# Reading a nanobody interface on a bacterial phosphatase domain

The surface that this nanobody covered combined the face of a glutamate-rich helix with neighbouring loops, where backbone groups lay among nonpolar side chains. It belonged to a bacterial phosphotyrosine protein phosphatase I domain-containing protein.

Target sequence: MNSLFICSRNQWRSPTAERVFAVGYGISTRSAGTSKHAKHRISAKDIAWADMIFVMEQKHKQNIKEKFPNQLQHKKVMVLDIPDDYHYMDEELIEILTEAMQPYLP

Starting nanobody: QVQLVESGGGLVQPGGSLRLSCAASGFIFFIFYMTWVRQAPGKGPEWIATIRNLGRADYADSTKGRFTISRDNAKNTLYLQMTSLKPEDTALYYCARVLLFTPNYIRIDYRGPGTQVTVSS

Co-folded model of the target and the binder:
Amino acid sequence: MNSLFICSRNQWRSPTAERVFAVGYGISTRSAGTSKHAKHRISAKDIAWADMIFVMEQKHKQNIKEKFPNQLQHKKVMVLDIPDDYHYMDEELIEILTEAMQPYLP
Amino acid sequence: QVQLVESGGGLVQPGGSLRLSCAASGFIFFIFYMTWVRQAPGKGPEWIATIRNLGRADYADSTKGRFTISRDNAKNTLYLQMTSLKPEDTALYYCARVLLFTPNYIRIDYRGPGTQVTVSS
């Protein structure tokens, strides 16, 4: 399962998810951001690679659906509802990501 | 490679106490929940306790109040403090790395070889 994690700037939430779930779950991970200032801005190649897409907030889902309507036509986009309150690899962020992802992990 | 090595088991009289340790290496310890499981001869594995990465713990009813799970993320070490030990606590105790933990289900991917605890007069 190819899992794409998306937040705004690709600095904190989505890179944390990418790293945490890269090992032990039998899944492949990438992360990207919706902002033009993101560390890695989301591309059509990322969407094509993904089997499932996990966004941190509803606004991210709306943003990618506006920018990539054709590429997302048959992709599942899940909203994790994780606020922008955490830095990279914050232990609280890891705990809430782990709980939010449990229904989707194999 | 992931490695988990338990220690601190032994022979103890009923009512006694033991502290088990589990040394972890080969992975980023603090991102994983960790668990203790025991297995008595001729029985299936029995879940004891699980501890989340920040220290929140859940316990099986059989050992609740007598056993305490803890972790030291700086030392990559998991602990089980056991008190008021009973002959029924005699088992091989092993630590394991948790992948999924819900109220009704636990999935692990790596376990240690275990440490024997024997409670006998």

In the binder's first recognition loop, CDR1, Phe30 rested against Glu91 and Ile94 of the target helix, Ile31 against target Val20 and Ile94, and Tyr33 against target Thr98. In CDR2, Arg52 formed a salt bridge with target Glu99, while Asn53 and Leu54 lay against glutamates earlier in the helix. CDR3 reached target Gln102 and the loop residues Gly24, Tyr25 and Pro106.

All structures were computed, and every effect reflects a prediction model's rating of the interface, not a measurement. Each design was compared with the best so far, called the working design.

## 1. Arg107Trp

The CDR3 replacement Arg107Trp was expected to reduce affinity. Arginine had donated a hydrogen bond to the backbone of target Pro106, which a rigid indole might struggle to reach. The new complex could not be modelled reliably, and the starting nanobody remained the working design.

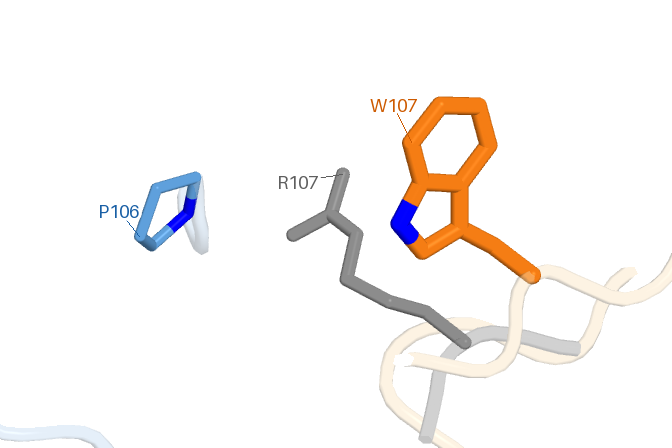
Arg107Trp beside target Pro106, with the old side chain in gray, the new one in orange and the target in blue. Each close-up shows one of several predicted models, with close polar atoms joined by dashes; the description keeps to bonds found in a majority of the models.

## 2. Leu54Asn

Predicted affinity also fell with Leu54Asn, in CDR2. Leucine had lain against target Glu91, Glu92 and Glu95, whereas the asparagine design had no dependable placement. Glutamate has a nonpolar stem beneath its charged tip, and a small polar amide may have covered those stems less well. Leucine was kept.

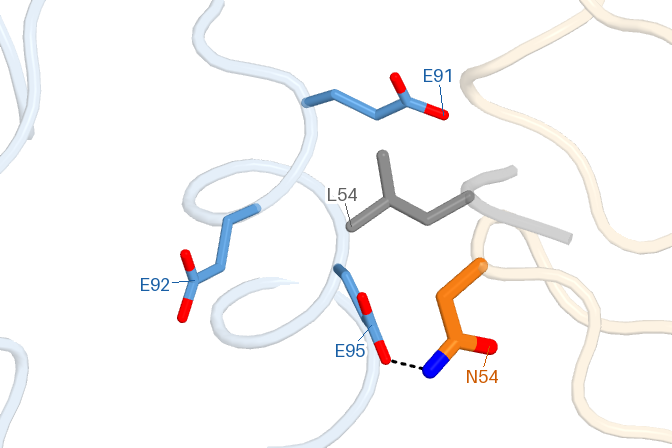
Leu54Asn with target Glu91, Glu92 and Glu95.

## 3. Leu54Ile

Leu54Ile was expected to enhance affinity greatly. Isoleucine stayed against target Glu91 and Glu95 but gave up Glu92. Elsewhere, binder Tyr33 gained a hydrogen bond to target Glu99, and the backbone of binder Leu99 gained one to target Tyr25.

Isoleucine matches leucine in size but branches closer to the backbone. That shape may have let the whole nanobody settle more favorably, which would explain new bonds in the other loops. This became the working design, and Ile54 was carried forward.

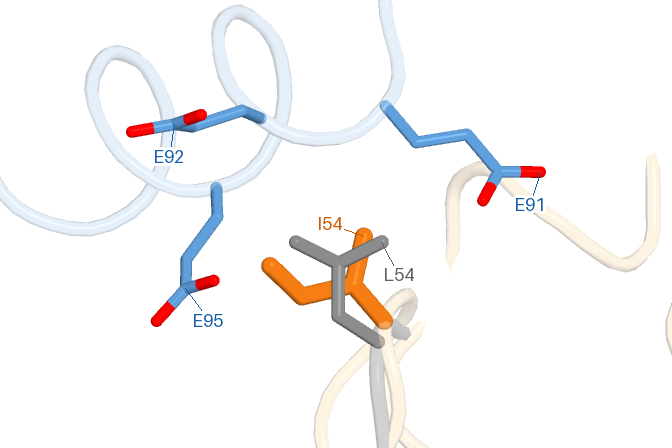
Leu54Ile with target Glu91, Glu92 and Glu95.

## 4. Arg107Glu

Reversing a CDR3 charge with Arg107Glu was expected to reduce affinity sharply. A carboxylate cannot donate the hydrogen bond that arginine made to the backbone of target Pro106, and an acidic surface might also repel it. The modelled complex was too uncertain to confirm either idea, and the replacement was dropped.

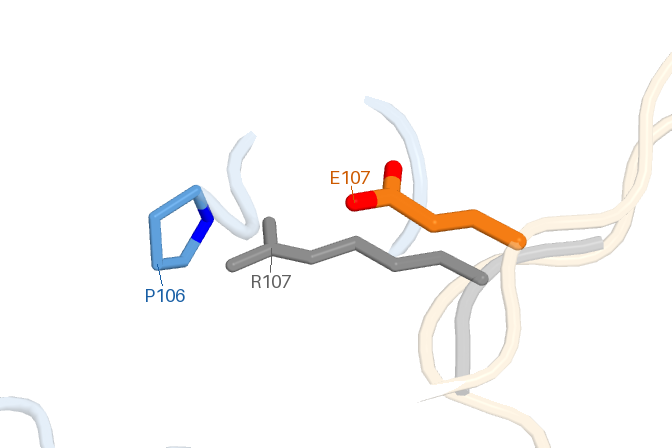
Arg107Glu near target Pro106.

## 5. Arg107Thr

A large predicted loss of affinity followed Arg107Thr. The hydrogen bond to target Pro106 disappeared, and the short threonine found no consistent partner. Also lost were the hydrogen bonds from binder Tyr33 to target Glu99 and from binder Leu99 to target Tyr25, along with the contact of binder Leu100 with target Leu105. Arginine, which was retained, appeared to steady the interface well beyond its own position.

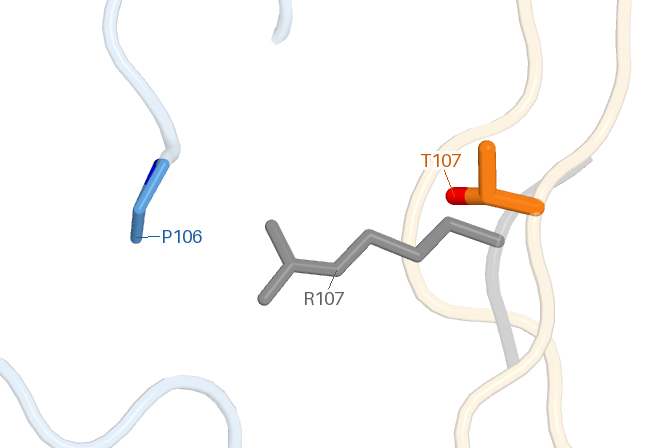
Arg107Thr near target Pro106.

## 6. Phe101Tyr

Phe101Tyr, in CDR3, was expected to leave affinity essentially unchanged. Both residues hydrogen-bonded to target Gln102 through their own backbone, so the added hydroxyl apparently had little to contribute. The working design kept phenylalanine.

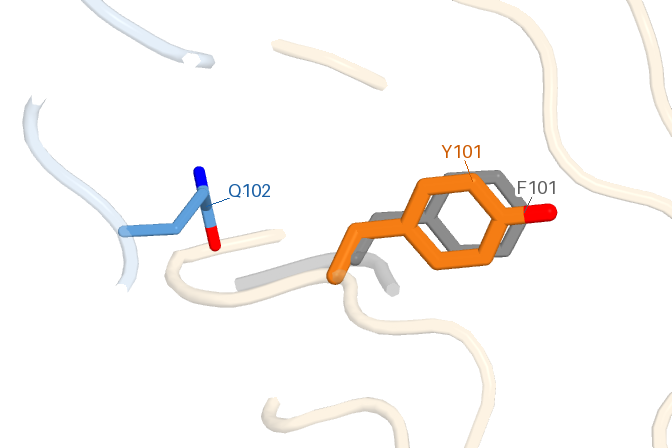
Phe101Tyr beside target Gln102.

## 7. Ile54Phe

With Ile54Phe, predicted affinity dropped steeply. Isoleucine had fitted against target Glu91 and Glu95, but the phenylalanine design did not settle into a trustworthy arrangement. Being nonpolar was evidently not enough, and the broad ring may have been too bulky this close to the helix. Isoleucine stayed.

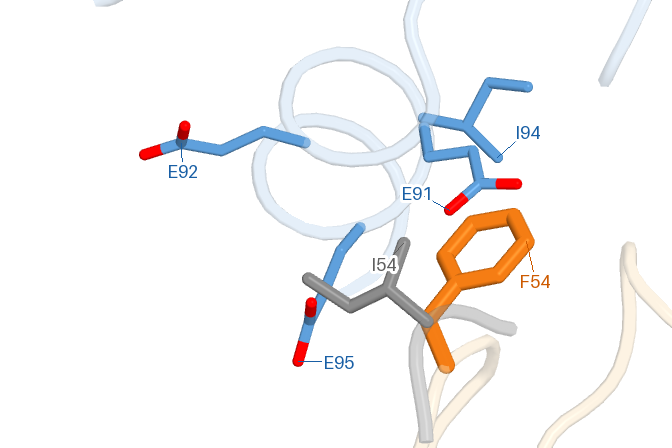
Ile54Phe with target Glu91, Glu92, Ile94 and Glu95.

## 8. Leu99Lys

The CDR3 replacement Leu99Lys was expected to reduce affinity greatly. Leucine had rested on target Gly24 and Tyr25, with its backbone hydrogen-bonded to Tyr25. Lysine still touched Tyr25 but bonded to the Gly24 backbone instead. Binder Phe32 gained contact with target Gly24, while binder Leu100 lost target Leu105.

The new contacts probably did not repay the disturbed fit of CDR3 or the cost of partly burying a charge. Leucine was retained.

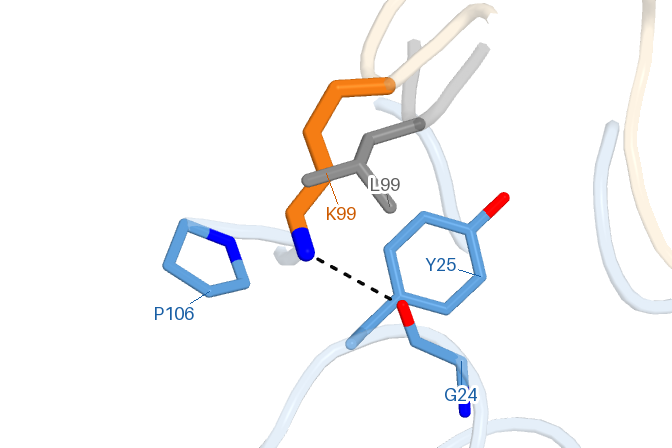
Leu99Lys with target Gly24, Tyr25 and Pro106.

## 9. Arg107Pro

Much weaker binding was predicted for Arg107Pro. Proline has no donor to replace arginine's hydrogen bond to the backbone of target Pro106, and its ring could also have bent CDR3. With no reliable structure for this design, both explanations remained inferences. The working design was unchanged.

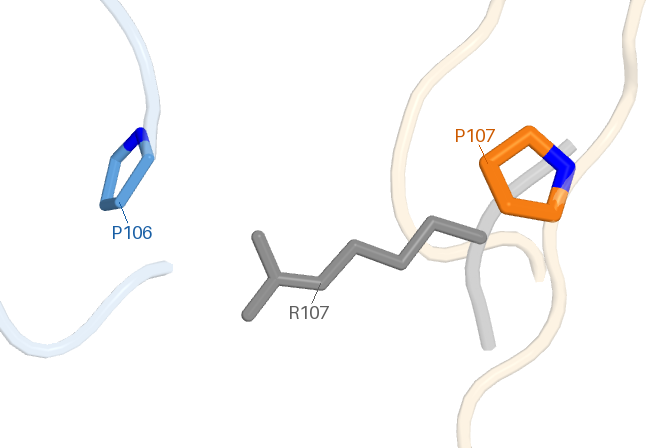
Arg107Pro near target Pro106.

## 10. Phe30Asn

In CDR1, Phe30Asn was expected to reduce affinity substantially. In the working design, the phenyl ring spanned target Met89, Glu91 and Ile94. Asparagine touched only Glu91, though it also hydrogen-bonded to it. A polar bond that competes with water was probably poor compensation for uncovering the methionine and isoleucine, and phenylalanine was kept.

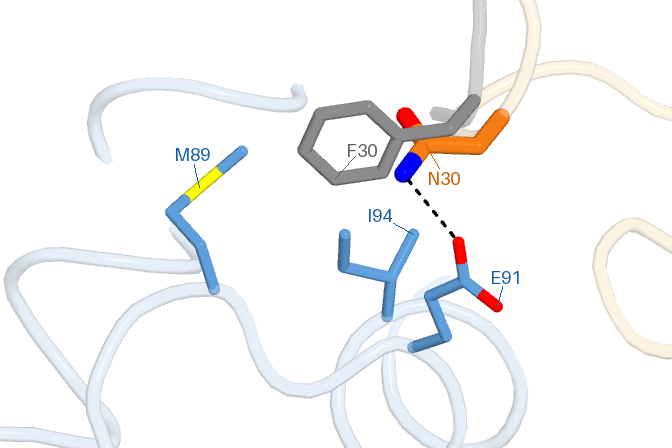
Phe30Asn with target Met89, Glu91 and Ile94.

## 11. Asn53Phe

Asn53Phe, in CDR2, brought a large fall in predicted affinity. The working design's asparagine hydrogen-bonded to the backbone of target Glu91 and lay against Glu95. A phenyl ring cannot make that bond and needs more room, although the new design's placement was too doubtful to show a particular clash. It was set aside.

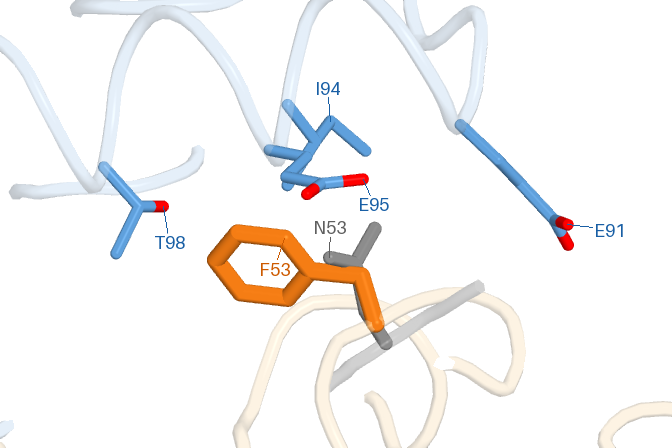
Asn53Phe overlaid on the earlier design's pose, with target Glu91, Ile94, Glu95 and Thr98.

## 12. Asn53Tyr

Asn53Tyr was likewise expected to reduce affinity greatly. No convincing complex emerged, so there was no sign that the hydroxyl could replace asparagine's bond to the backbone of target Glu91. Taken together, the aromatic replacements suggested that this position needed a short polar side chain. Asparagine remained.

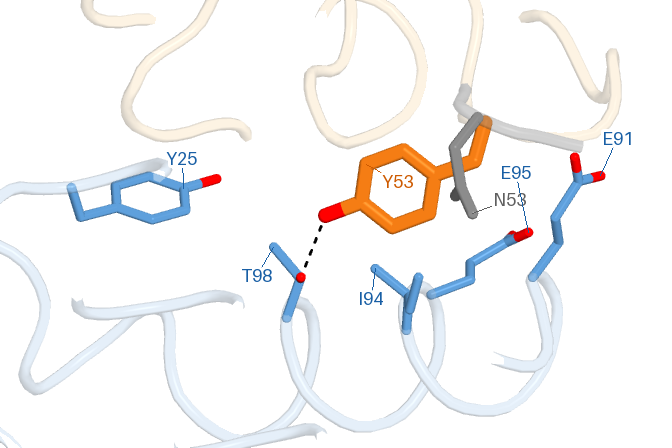
Asn53Tyr with target Tyr25, Glu91, Ile94, Glu95 and Thr98.

## 13. Arg52Tyr

Affinity was predicted to be far lower with the CDR2 replacement Arg52Tyr. In the working design, arginine lay along target Glu95 and Glu99 and formed a salt bridge with Glu95. Tyrosine touched the same residues but could not supply the charge, and binder Tyr33 lost its hydrogen bond to target Glu99. A new salt bridge from binder Arg56 to target Glu99 apparently did not compensate, so Arg52 stayed.

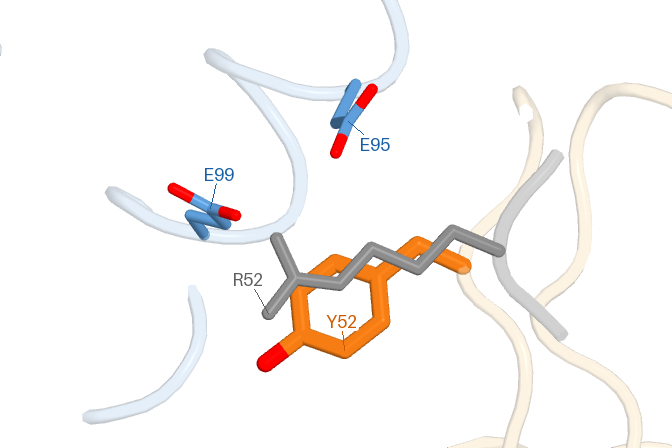
Arg52Tyr beside target Glu95 and Glu99.

## 14. Ile54Tyr

Ile54Tyr was expected to reduce affinity severely. Isoleucine's fit against target Glu91 and Glu95 gave way to an uncertain binding arrangement. Since phenylalanine had fared similarly, the bulk of the ring seemed a likelier cause than the hydroxyl. The replacement was not carried forward.

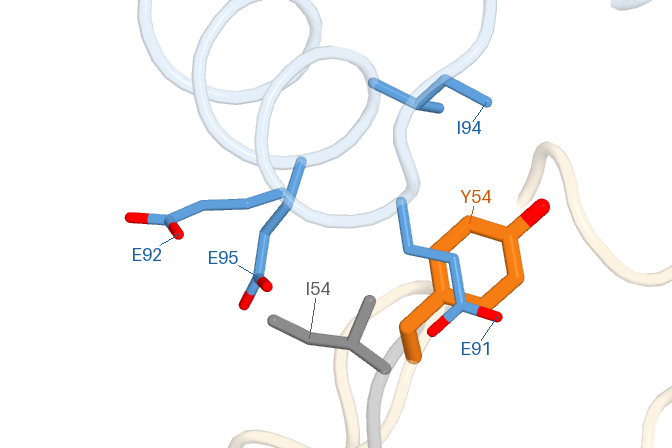
Ile54Tyr with target Glu91, Glu92, Ile94 and Glu95.

## 15. Leu100Met

For Leu100Met, in CDR3, the prediction was a large reduction in affinity. Leucine had made a nonpolar contact with target Leu105, and the methionine design could not be placed with confidence. An unbranched, flexible chain may have fitted less snugly, but the contacts did not explain so large an effect from so mild a change. Leucine was kept.

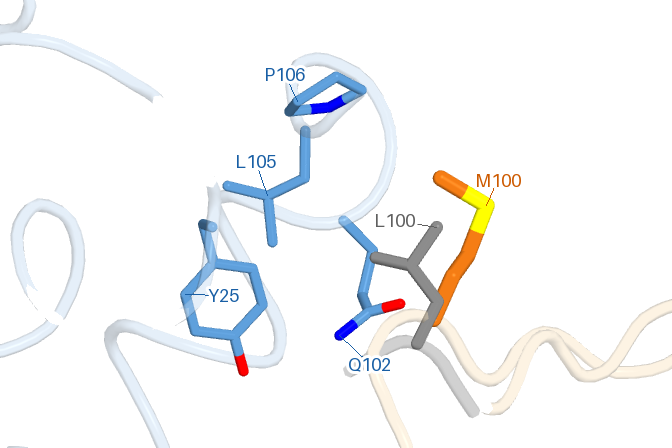
Leu100Met with target Tyr25, Gln102, Leu105 and Pro106.

## 16. Arg52Gly

Removing a CDR2 side chain with Arg52Gly was expected to reduce affinity. Glycine preserved neither the salt bridge to target Glu95 nor the contact with Glu99, and binder Tyr33 came away from target Thr98. The predicted loss was smaller than with tyrosine, perhaps because an empty space was easier to accommodate than an uncharged ring. Arginine was still preferred to both.

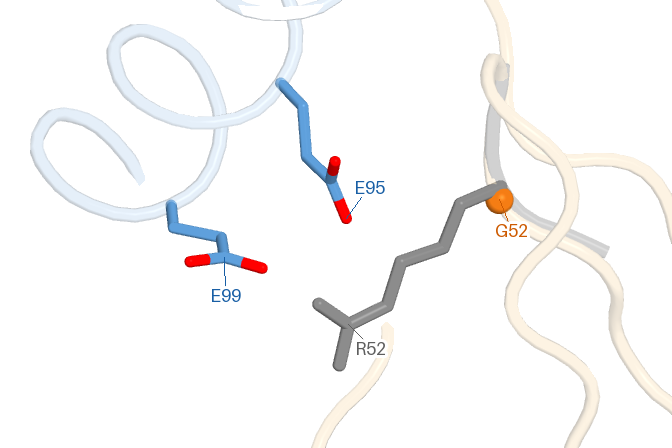
Arg52Gly beside target Glu95 and Glu99.

## 17. Leu99Tyr

Leu99Tyr lowered predicted affinity. Where leucine had covered target Gly24 and Tyr25, tyrosine lay against Tyr25 and Pro106 and hydrogen-bonded to their backbones. Binder Phe32 also gained contact with target Tyr25.

These contacts looked favorable and did not readily explain the result. Like lysine, however, tyrosine gave up leucine's close fit on target Gly24, which may have mattered more than the added bonds. The working design was unchanged.

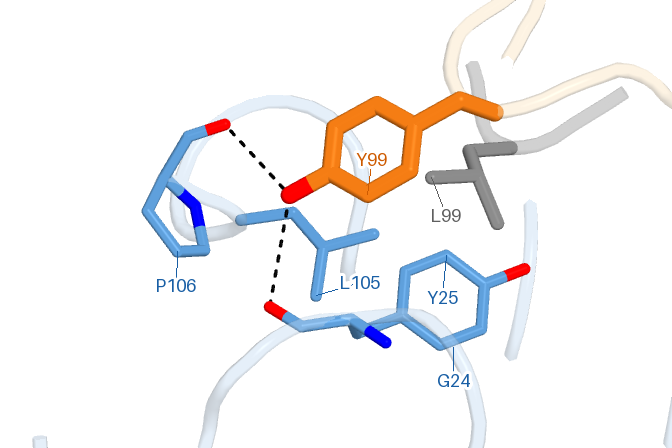
Leu99Tyr with target Gly24, Tyr25, Leu105 and Pro106.

## 18. Phe101His

Phe101His was expected to enhance affinity. Histidine kept the backbone hydrogen bond to target Gln102, just as tyrosine had, so that contact did not account for the gain. A smaller, more polar ring may have suited the surroundings or the shape of CDR3 better. The replacement joined the working design.

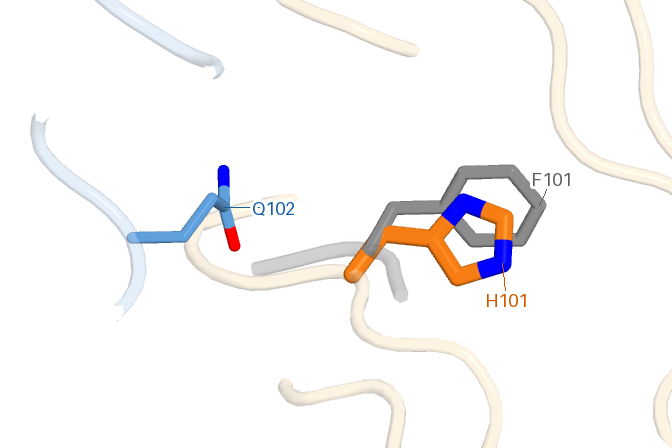
Phe101His beside target Gln102.

## The resulting nanobody

The best design overall was Leu54Ile/Phe101His. It was expected to have far higher affinity than the starting nanobody, although its interface was predicted with only moderate confidence.

Final sequence: QVQLVESGGGLVQPGGSLRLSCAASGFIFFIFYMTWVRQAPGKGPEWIATIRNIGRADYADSTKGRFTISRDNAKNTLYLQMTSLKPEDTALYYCARVLLHTPNYIRIDYRGPGTQVTVSS

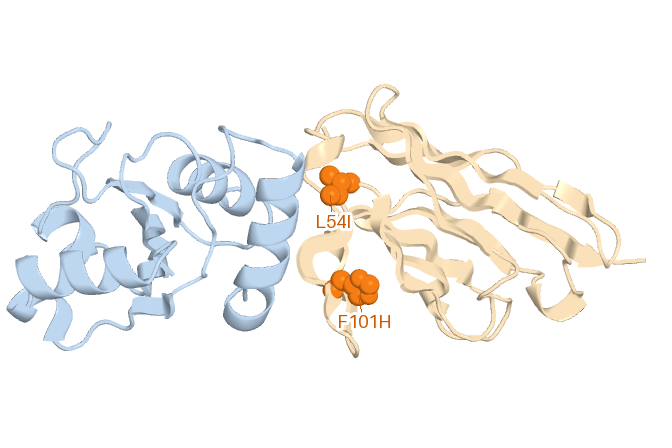
The whole final complex, with the target in pale blue, the binder in pale orange and the Leu54Ile/Phe101His side chains as orange spheres.

## What this target wants from a binder

Along the acidic helix, the predictions favored positive charge beside compact, closely fitting side chains. Binder Arg52 formed salt bridges with target Glu95 and Glu99 in the final model, Asn53 reached the backbone of target Glu91, and isoleucine was the best residue tried at binder position 54. A broad nonpolar ring at binder position 30 covered target Glu91 and Ile94. Binder Ile31, Tyr33 and Arg56 also met the helix, but were never varied.

In CDR3, the predictions favored Leu99 against target Gly24 and Tyr25, Leu100 against target Gln102 and Leu105, and Arg107 as a long, positively charged donor to the backbone of target Pro106. Binder position 101 bonded through its backbone and accepted each ring tried, with histidine preferred.

The predictions argued against large aromatic rings at binder positions 52 to 54, giving up Arg52 or Arg107, exchanging Leu100 for methionine, and putting more polar side chains at positions 30, 54 or 99. On this surface, they generally favored preserving a close nonpolar fit over trading it for a new hydrogen bond.